User: The target is a carboxypeptidase regulatory-like domain-containing protein from Pseudomonadota, and the binder is a nanobody.

Target: MTAGRRSLACGLAVIIGGLSTPALAHEPILKCVLLDPATVRCRGGYAEGETAQGERLEVIDHADRRLMAGKLGKDGTLTFVRPKGPYYVLFDVGPGHQAIVEHDEISLPRASDRARWVRK

Starting nanobody: EVQLLESGGGEVQPGGSLRLSCAASGFTVSSYRMSWYRQAPGKQREWVSVITRSGRTYYAESVKGRFTISRDNAKNTLYLQMSSLRAEDTAVYYCARRNYRLSSSGLNSWGQGTLVTVKP

Predicted complex (target, then binder):
Amino acid sequence: MTAGRRSLACGLAVIIGGLSTPALAHEPILKCVLLDPATVRCRGGYAEGETAQGERLEVIDHADRRLMAGKLGKDGTLTFVRPKGPYYVLFDVGPGHQAIVEHDEISLPRASDRARWVRK
Amino acid sequence: EVQLLESGGGEVQPGGSLRLSCAASGFTVSSYRMSWYRQAPGKQREWVSVITRSGRTYYAESVKGRFTISRDNAKNTLYLQMSSLRAEDTAVYYCARRNYRLSSSGLNSWGQGTLVTVKP
Repeated sequence: MTAGRRSLACGLAVIIGGLSTPALAHEPILKCVLLDPATVRCRGGYAEGETAQGERLEVIDHADRRLMAGKLGKDGTLTFVRPKGPYYVLFDVGPGHQAIVEHDEISLPRASDRARWVRK
Repeated sequence: EVQLLESGGGEVQPGGSLRLSCAASGFTVSSYRMSWYRQAPGKQREWVSVITRSGRTYYAESVKGRFTISRDNAKNTLYLQMSSLRAEDTAVYYCARRNYRLSSSGLNSWGQGTLVTVKP
């Protein structure tokens, strides 16, 4: 092995450093709806279409205290009781890679989309 | 290196105004959920306000209508405009960035704080 620094790597290293795209391949997507006034269902996924089954969601109040956490099921969803106060839902898969839905973005699904949120 | 540096605290009369600043480095303010907290002597730190990545803002009930959170993306700086100040607003004010669960830094990264004193 040549003292293997491969001087050519120096120039390419600068360019390669700019191509750190693998860290962006896991962009999380999170959507949430009300099933009824007391029940929230969230669906998690990735921008590349991979399943998020088994990944953790956290429900967090505005003082950044965790109210609950759960795992996304086989259908990529988690269902929980609607918190009484302000909150957000966090799907976090690493530094710089998180999806957040604020509580006031969560409403009943449009009639055209309802079937996608009701099981079976 | 993530750094948060608060400034703008000081003494003020009841009914007065102050603007707090939080200069951020090592990350882009608009890419994170950013918050203000405060801690009065002998009390637990309490949440004051938050601005989300999309720019939505939320406030603790005790400060609604008196405080405004904002950011300047060109200066990478978070602000808290405080008006109609009261004695109970006396506290050290902290800027906070919401961290990811994979971070070793806990739920938030914190600044060192800036003292606001509202004279009786």

Where is the site?

Model: It spans target strands carrying Tyr88, Asp92 and Glu102, the His62–Asp64 loop, and helical Asp104 and Glu105. All structures and binding effects here are computed, not measured. Numbering runs sequentially along each chain, without an antibody scheme. Residues are the binder's unless marked as the target's, and each candidate is compared with the parent, the best design so far.

User: What does p.Arg56Tyr + p.Arg101Gln do?

Model: Arg56 in CDR2 salt-bridges target Glu105; Arg101 in CDR3 salt-bridges target Glu55 and hydrogen-bonds to target Arg56 and Asp92. Computed binding goes down. No reliable pose emerges, so lost charge pairing is only a possible cause.

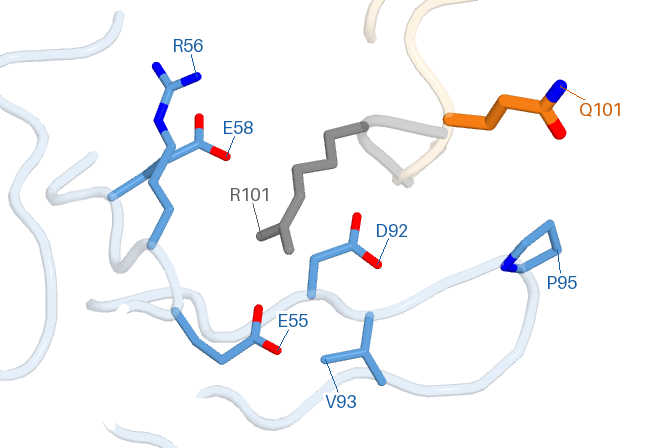
p.Arg101Gln (old side chain gray, new orange) is overlaid near target Glu55 and Asp92 (blue). Each close-up shows one of several predicted models, with close polar atoms joined by dashes; the text goes by what most predictions agree on, which may be fewer bonds.

User: And p.Tyr58Asn + p.Arg101Gln + p.Asn108Thr?

Model: Tyr58 in CDR2 lies against target His62, Glu102 and His103 and hydrogen-bonds to target Asp104. Arg101 sits as before, and Asn108 in CDR3 grazes target Asp64. The candidate is predicted to bind worse. Its placement is uncertain, leaving the cause open.

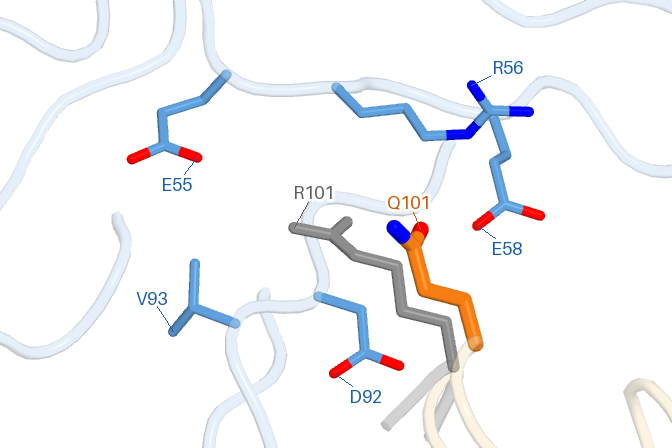
p.Arg101Gln appears with target Glu55, Arg56 and Asp92.

User: What about p.Arg98Leu + p.Leu102Phe?

Model: In CDR3, Arg98 salt-bridges target Asp64 and hydrogen-bonds to target Tyr88; Leu102 rests on target Gly94 and Pro95. The pair is computed to be unfavorable. The pose is unresolved, but leucine's inability to make those polar bonds may matter.

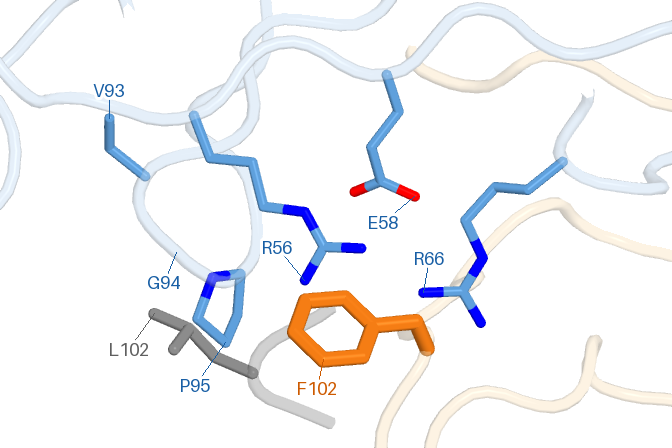
p.Leu102Phe is overlaid beside target Gly94 and Pro95.

User: And p.Arg56Tyr + p.Arg98Lys?

Model: These arginines pair with target Glu105 and Asp64, respectively. Computed binding is about unchanged, so the parent stays. Tyr56 leans on target Asp104, while Lys98 keeps both polar bonds and contacts target Ile100, suggesting either cation can serve there.

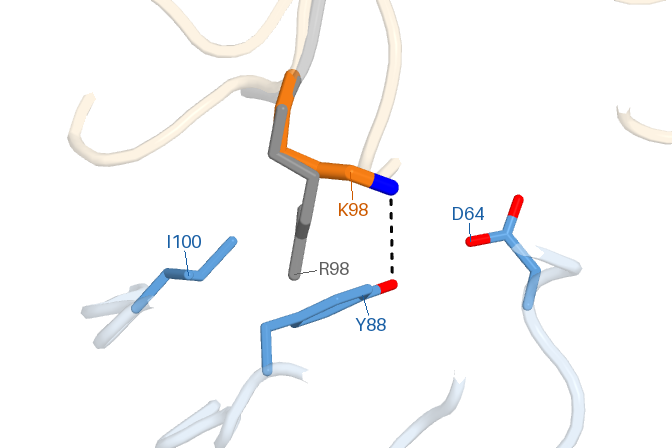
p.Arg98Lys is overlaid among target Asp64, Tyr88 and Ile100.

User: How does p.Leu102Thr + p.Leu107Arg fare?

Model: Leu102 meets target Gly94 and Pro95; Leu107, also in CDR3, brushes target Asp64 and Arg66. Computed binding goes up sharply, making this the parent. Thr102 only grazes target Pro95, and Arg107 approaches the like-charged target Arg66, so the contacts don't explain the gain.

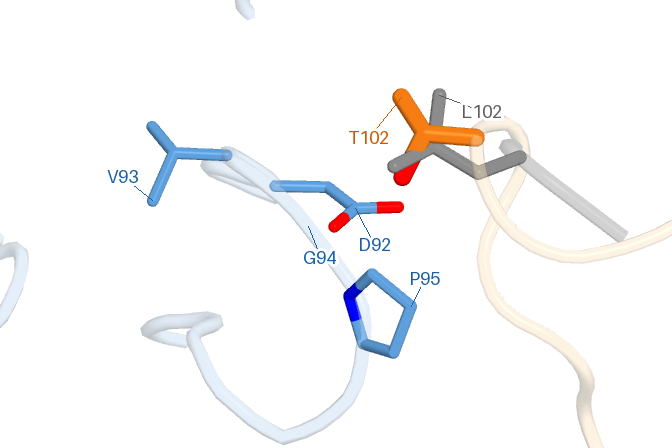
p.Leu102Thr appears beside target Gly94 and Pro95.

User: What about p.Ser31Gly + p.Arg107Tyr?

Model: Ser31 in CDR1 has no stable contact; Arg107 lies near target Arg66. The swaps are predicted to impair binding. Gly31 stays unengaged and Tyr107 skims target Asp64 and Arg66, offering no clear explanation.

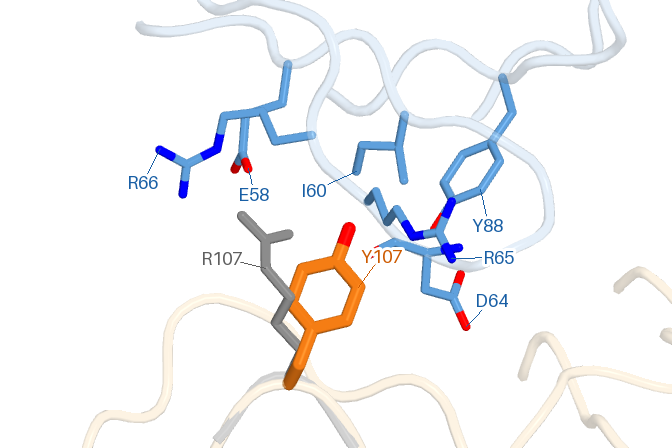
p.Arg107Tyr is drawn with target Asp64 and Arg66.

User: And p.Arg101Gly + p.Arg107Ala?

Model: Arg101 now holds target Asp92 only through its own backbone; Arg107 still neighbors target Arg66. This candidate is predicted to bind better and becomes the parent. Gly101 keeps the backbone bond, while Ala107 makes no lasting contact. Shedding unpaired positive charge may help.

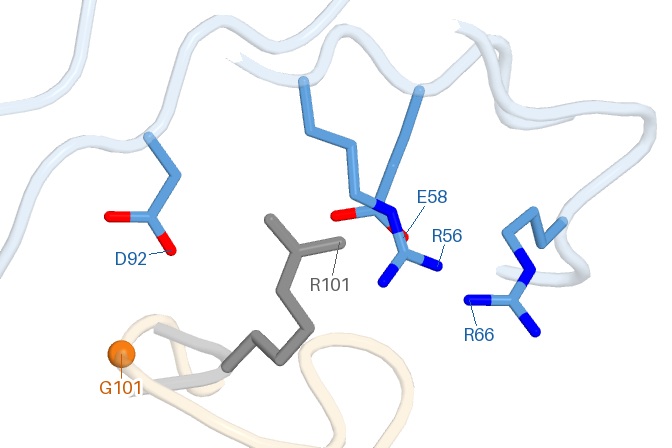
p.Arg101Gly appears with target Arg56, Glu58 and Asp92.

User: What does p.Gly106Glu + p.Asn108Asp do?

Model: Gly106 in CDR3 grazes target Asp64, to which Asn108 hydrogen-bonds. The pair is computed to be strongly unfavorable. The binder shifts, Glu106 bonds backbone to backbone with target Asp64, Asp108 disengages, and Arg53 releases target Gln98. The added acids plausibly repel that aspartate.

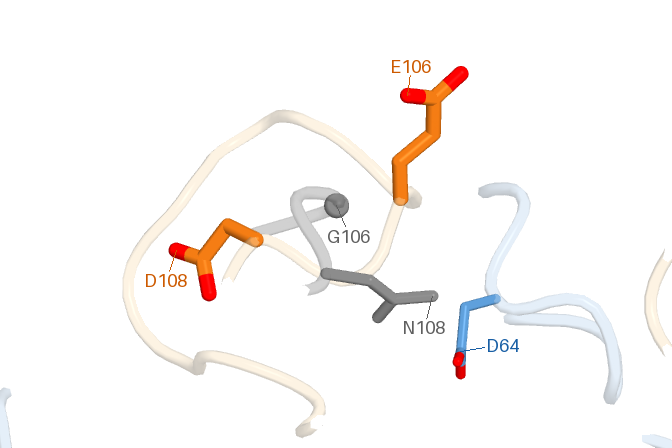
p.Gly106Glu + p.Asn108Asp is shown around target Asp64.

User: And p.Tyr58Leu + p.Tyr100Ile + p.Gly106Asn?

Model: Tyr58 covers target His62 and Glu102 through Asp104; Tyr100 in CDR3 covers target Leu90, Gln98 and Ile100; Gly106 brushes target Asp64. Computed binding goes down steeply. There is no dependable pose, though losing two broad aromatic surfaces could be responsible.

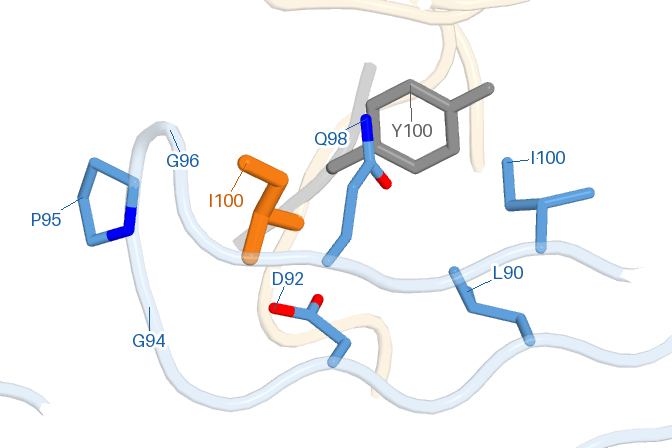
p.Tyr100Ile appears with target Leu90, Gln98 and Ile100.

User: What about p.Thr52Ser + p.Arg56Ile + p.Asn108Leu?

Model: Thr52 in CDR2 contacts target Glu102, Arg56 now salt-bridges target Asp104, and Asn108 bonds to target Asp64. The candidate is predicted to bind much worse. Ser52 and Ile56 make only glancing contacts, and Leu108 meets target Asp64 without bonding. The lost polar interactions probably contribute.

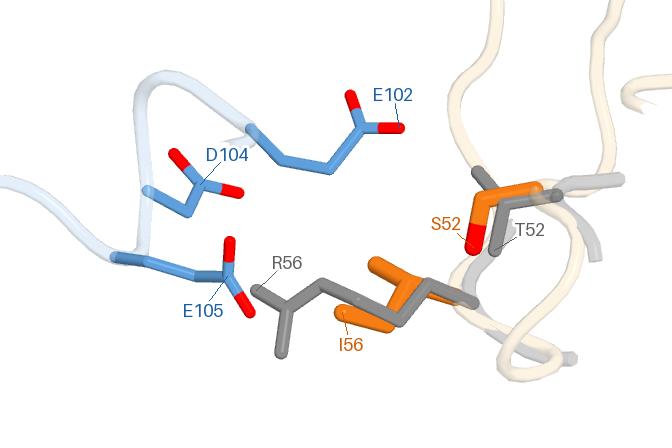
p.Thr52Ser + p.Arg56Ile is drawn with target Glu102, Asp104 and Glu105.

User: And p.Arg56Ile + p.Asn108Lys?

Model: The old residues again engage target Asp104 and Asp64. The swaps are predicted to impair binding severely. Both replacements scarcely reach the target, and Tyr37, Arg53 and Tyr58 lose contacts too. Positive charge near target Asp64 is apparently not enough to compensate.

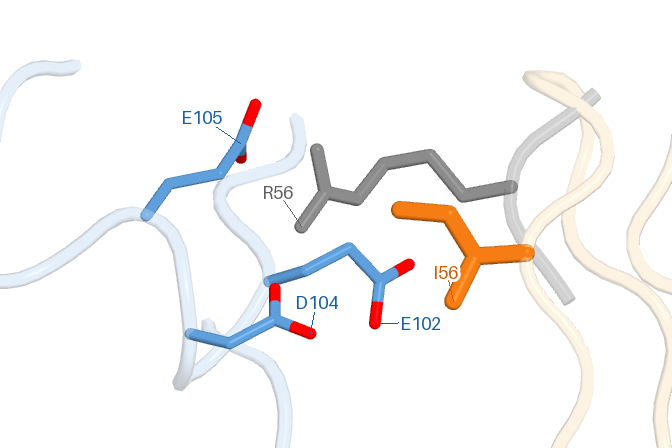
p.Arg56Ile appears beside target Asp104 and Glu105.

User: How does p.Ser104Asp + p.Ala107Arg + p.Asn108His fare?

Model: Of these CDR3 residues, only Asn108 has a steady partner, target Asp64. The combination is computed to be favorable and becomes the parent. Binder Asp104 salt-bridges target Arg66, despite nearby target Glu58. Arg107 hydrogen-bonds to target Asp64's backbone, and His108 also bonds to that residue. Together these may outweigh hydrogen bonds lost by Tyr37 and Arg53.

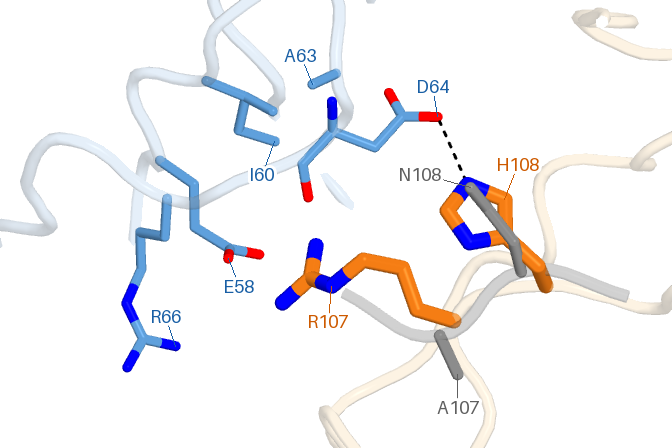
p.Ala107Arg + p.Asn108His is shown with target Asp64 and Arg66.

User: What about p.Tyr100Gln + p.Arg107Leu + p.His108Leu?

Model: Tyr100 covers target Leu90, Gln98 and Ile100; the others bond to target Asp64. Computed binding goes down. Gln100 bonds to target Gly96's backbone but leaves the hydrophobic pair, the leucines make no hydrogen bonds, and Arg98 loses its salt bridge. Bonds regained elsewhere seem insufficient.

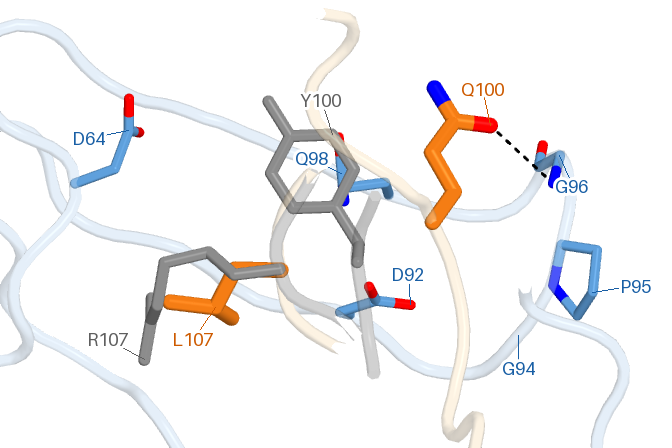
p.Tyr100Gln + p.Arg107Leu is overlaid near target Asp64, Gly96 and Gln98.

User: And p.Val29Ile + p.Arg56Asn?

Model: Val29 in CDR1 has no steady contact; Arg56 bridges target Asp104 and Glu105. The candidate is predicted to bind far worse. The pose moves, Ile29 stays unengaged, and Asn56 merely brushes target Asp104, which points to the missing salt bridges.

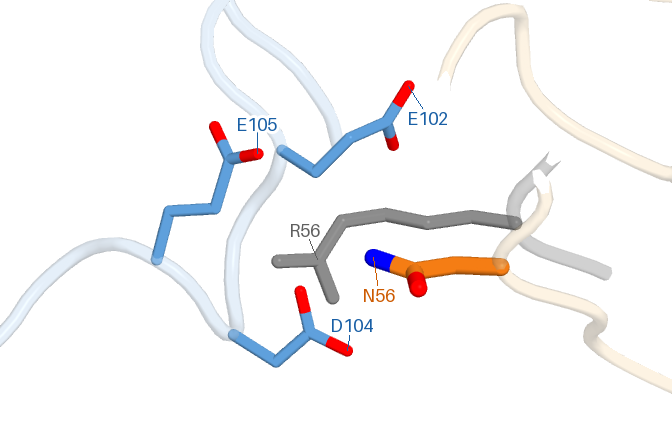
p.Arg56Asn appears with target Glu102, Asp104 and Glu105.

User: What does p.Arg56Asn + p.Arg107Gly do?

Model: Arg56 pairs with those same acids, and Arg107 holds target Asp64's backbone. The swaps are computed to be highly unfavorable. In a shifted pose, Asn56 hydrogen-bonds to target Asp104 and Gly107 grazes target Gln98. A neutral hydrogen bond seems a poor substitute for both arginines' interactions.

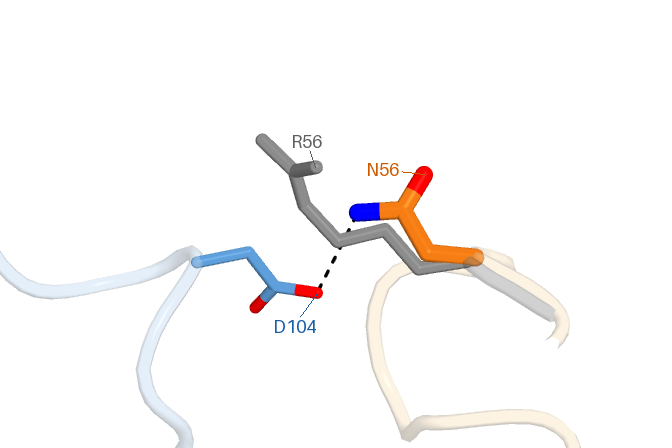
p.Arg56Asn is overlaid beside target Asp104.

User: And p.Gly101Lys + p.Asp104Tyr?

Model: Gly101's backbone bonds to target Asp92; binder Asp104 pairs with target Arg66. Computed binding goes down sharply. Lys101 keeps the backbone bond, but Tyr104 disengages, the binder moves, and its Arg56 loses the bridge to target Glu105. Lost charge pairing is a likely cause.

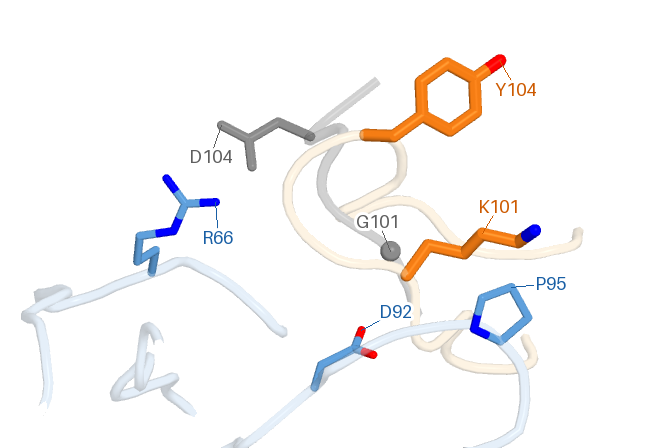
p.Gly101Lys + p.Asp104Tyr is drawn with target Arg66 and Asp92.

User: What about p.Ser35Ile + p.Tyr58Met + p.Arg107Glu?

Model: Ser35 in CDR1 skims target Asp64, Arg107 bonds to it, and Tyr58 spans target His62 and Glu102 through Asp104. The candidate is predicted to bind much worse. Without a trustworthy pose, ring loss and acid repulsion remain guesses.

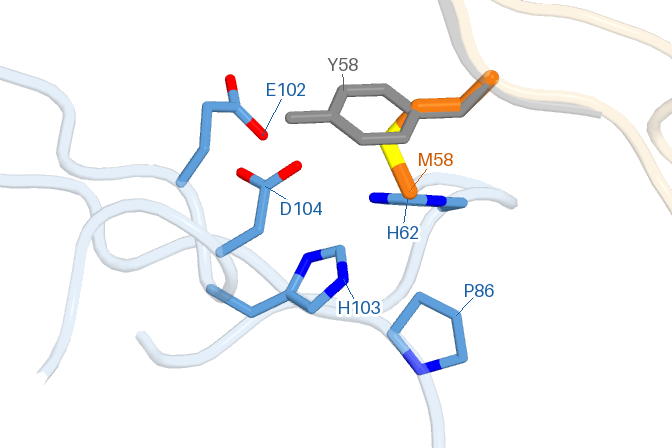
p.Tyr58Met is overlaid near target His62, His103 and Asp104.

User: And p.Ser35Tyr + p.His108Phe?

Model: Ser35 lightly touches target Asp64, and His108 hydrogen-bonds to it. The pair is predicted to impair binding greatly. Phe108 keeps contact without the bond, Tyr35 grazes target His62, Asp64 and Tyr88, and Arg98 loses its bond to target Tyr88. Added bulk may disturb this polar network.

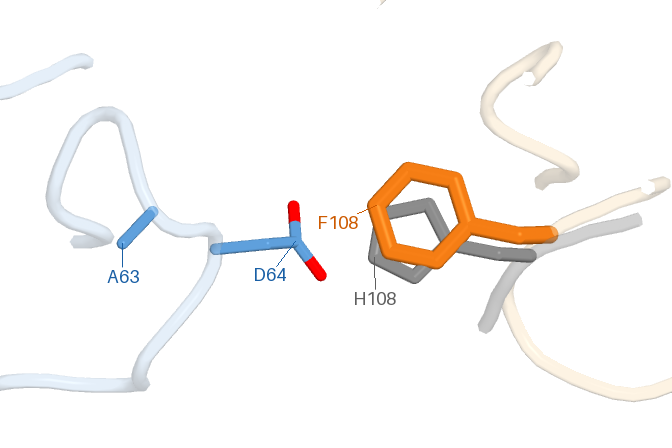
p.His108Phe appears beside target Ala63 and Asp64.

User: Which design is best overall?

Model: The one carrying p.Arg101Gly + p.Leu102Thr + p.Ser104Asp + p.Leu107Arg + p.Asn108His. It is predicted to bind far better than the start, with a confidently modelled interface.

Its sequence: EVQLLESGGGEVQPGGSLRLSCAASGFTVSSYRMSWYRQAPGKQREWVSVITRSGRTYYAESVKGRFTISRDNAKNTLYLQMSSLRAEDTAVYYCARRNYGTSDSGRHSWGQGTLVTVKP

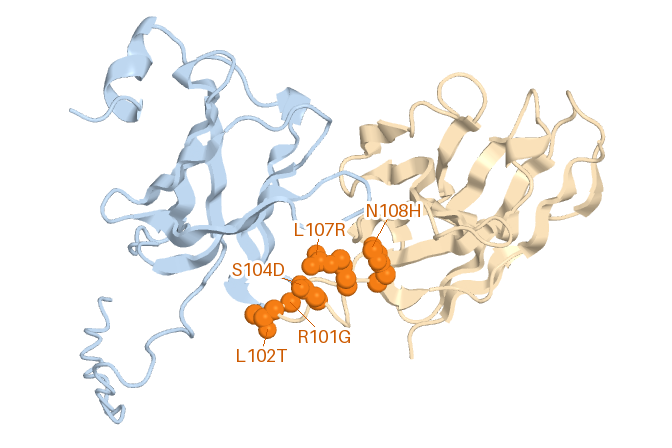
The whole complex shows the target in pale blue, the binder in pale orange, and side chains changed from the start as orange spheres.

User: What does this target want from a binder?

Model: The predictions favor cations facing its acids and aromatic rings on its exposed surfaces, although grouped swaps leave individual contributions uncertain. That means arginine at binder position 56 for target Asp104 and Glu105, arginine or lysine at 98 for target Asp64, and tyrosines at 58 and 100. Arg33 and framework Tyr37 and Trp47 also carry the interface but are untested.

In CDR3, they favor Gly101 bonding through its backbone, Thr102, an acid at 104 for target Arg66, and a neutral hydrogen bonder at 108. Arg107 suits that combination, though alanine also appears in a favorable candidate.

They disfavor candidates with isoleucine or asparagine at 56 (tyrosine is tolerated in one pairing), nonaromatic residues at 58 or 100, bulk at 35, acids at 106 through 108, or hydrophobic side chains at 98 or 108.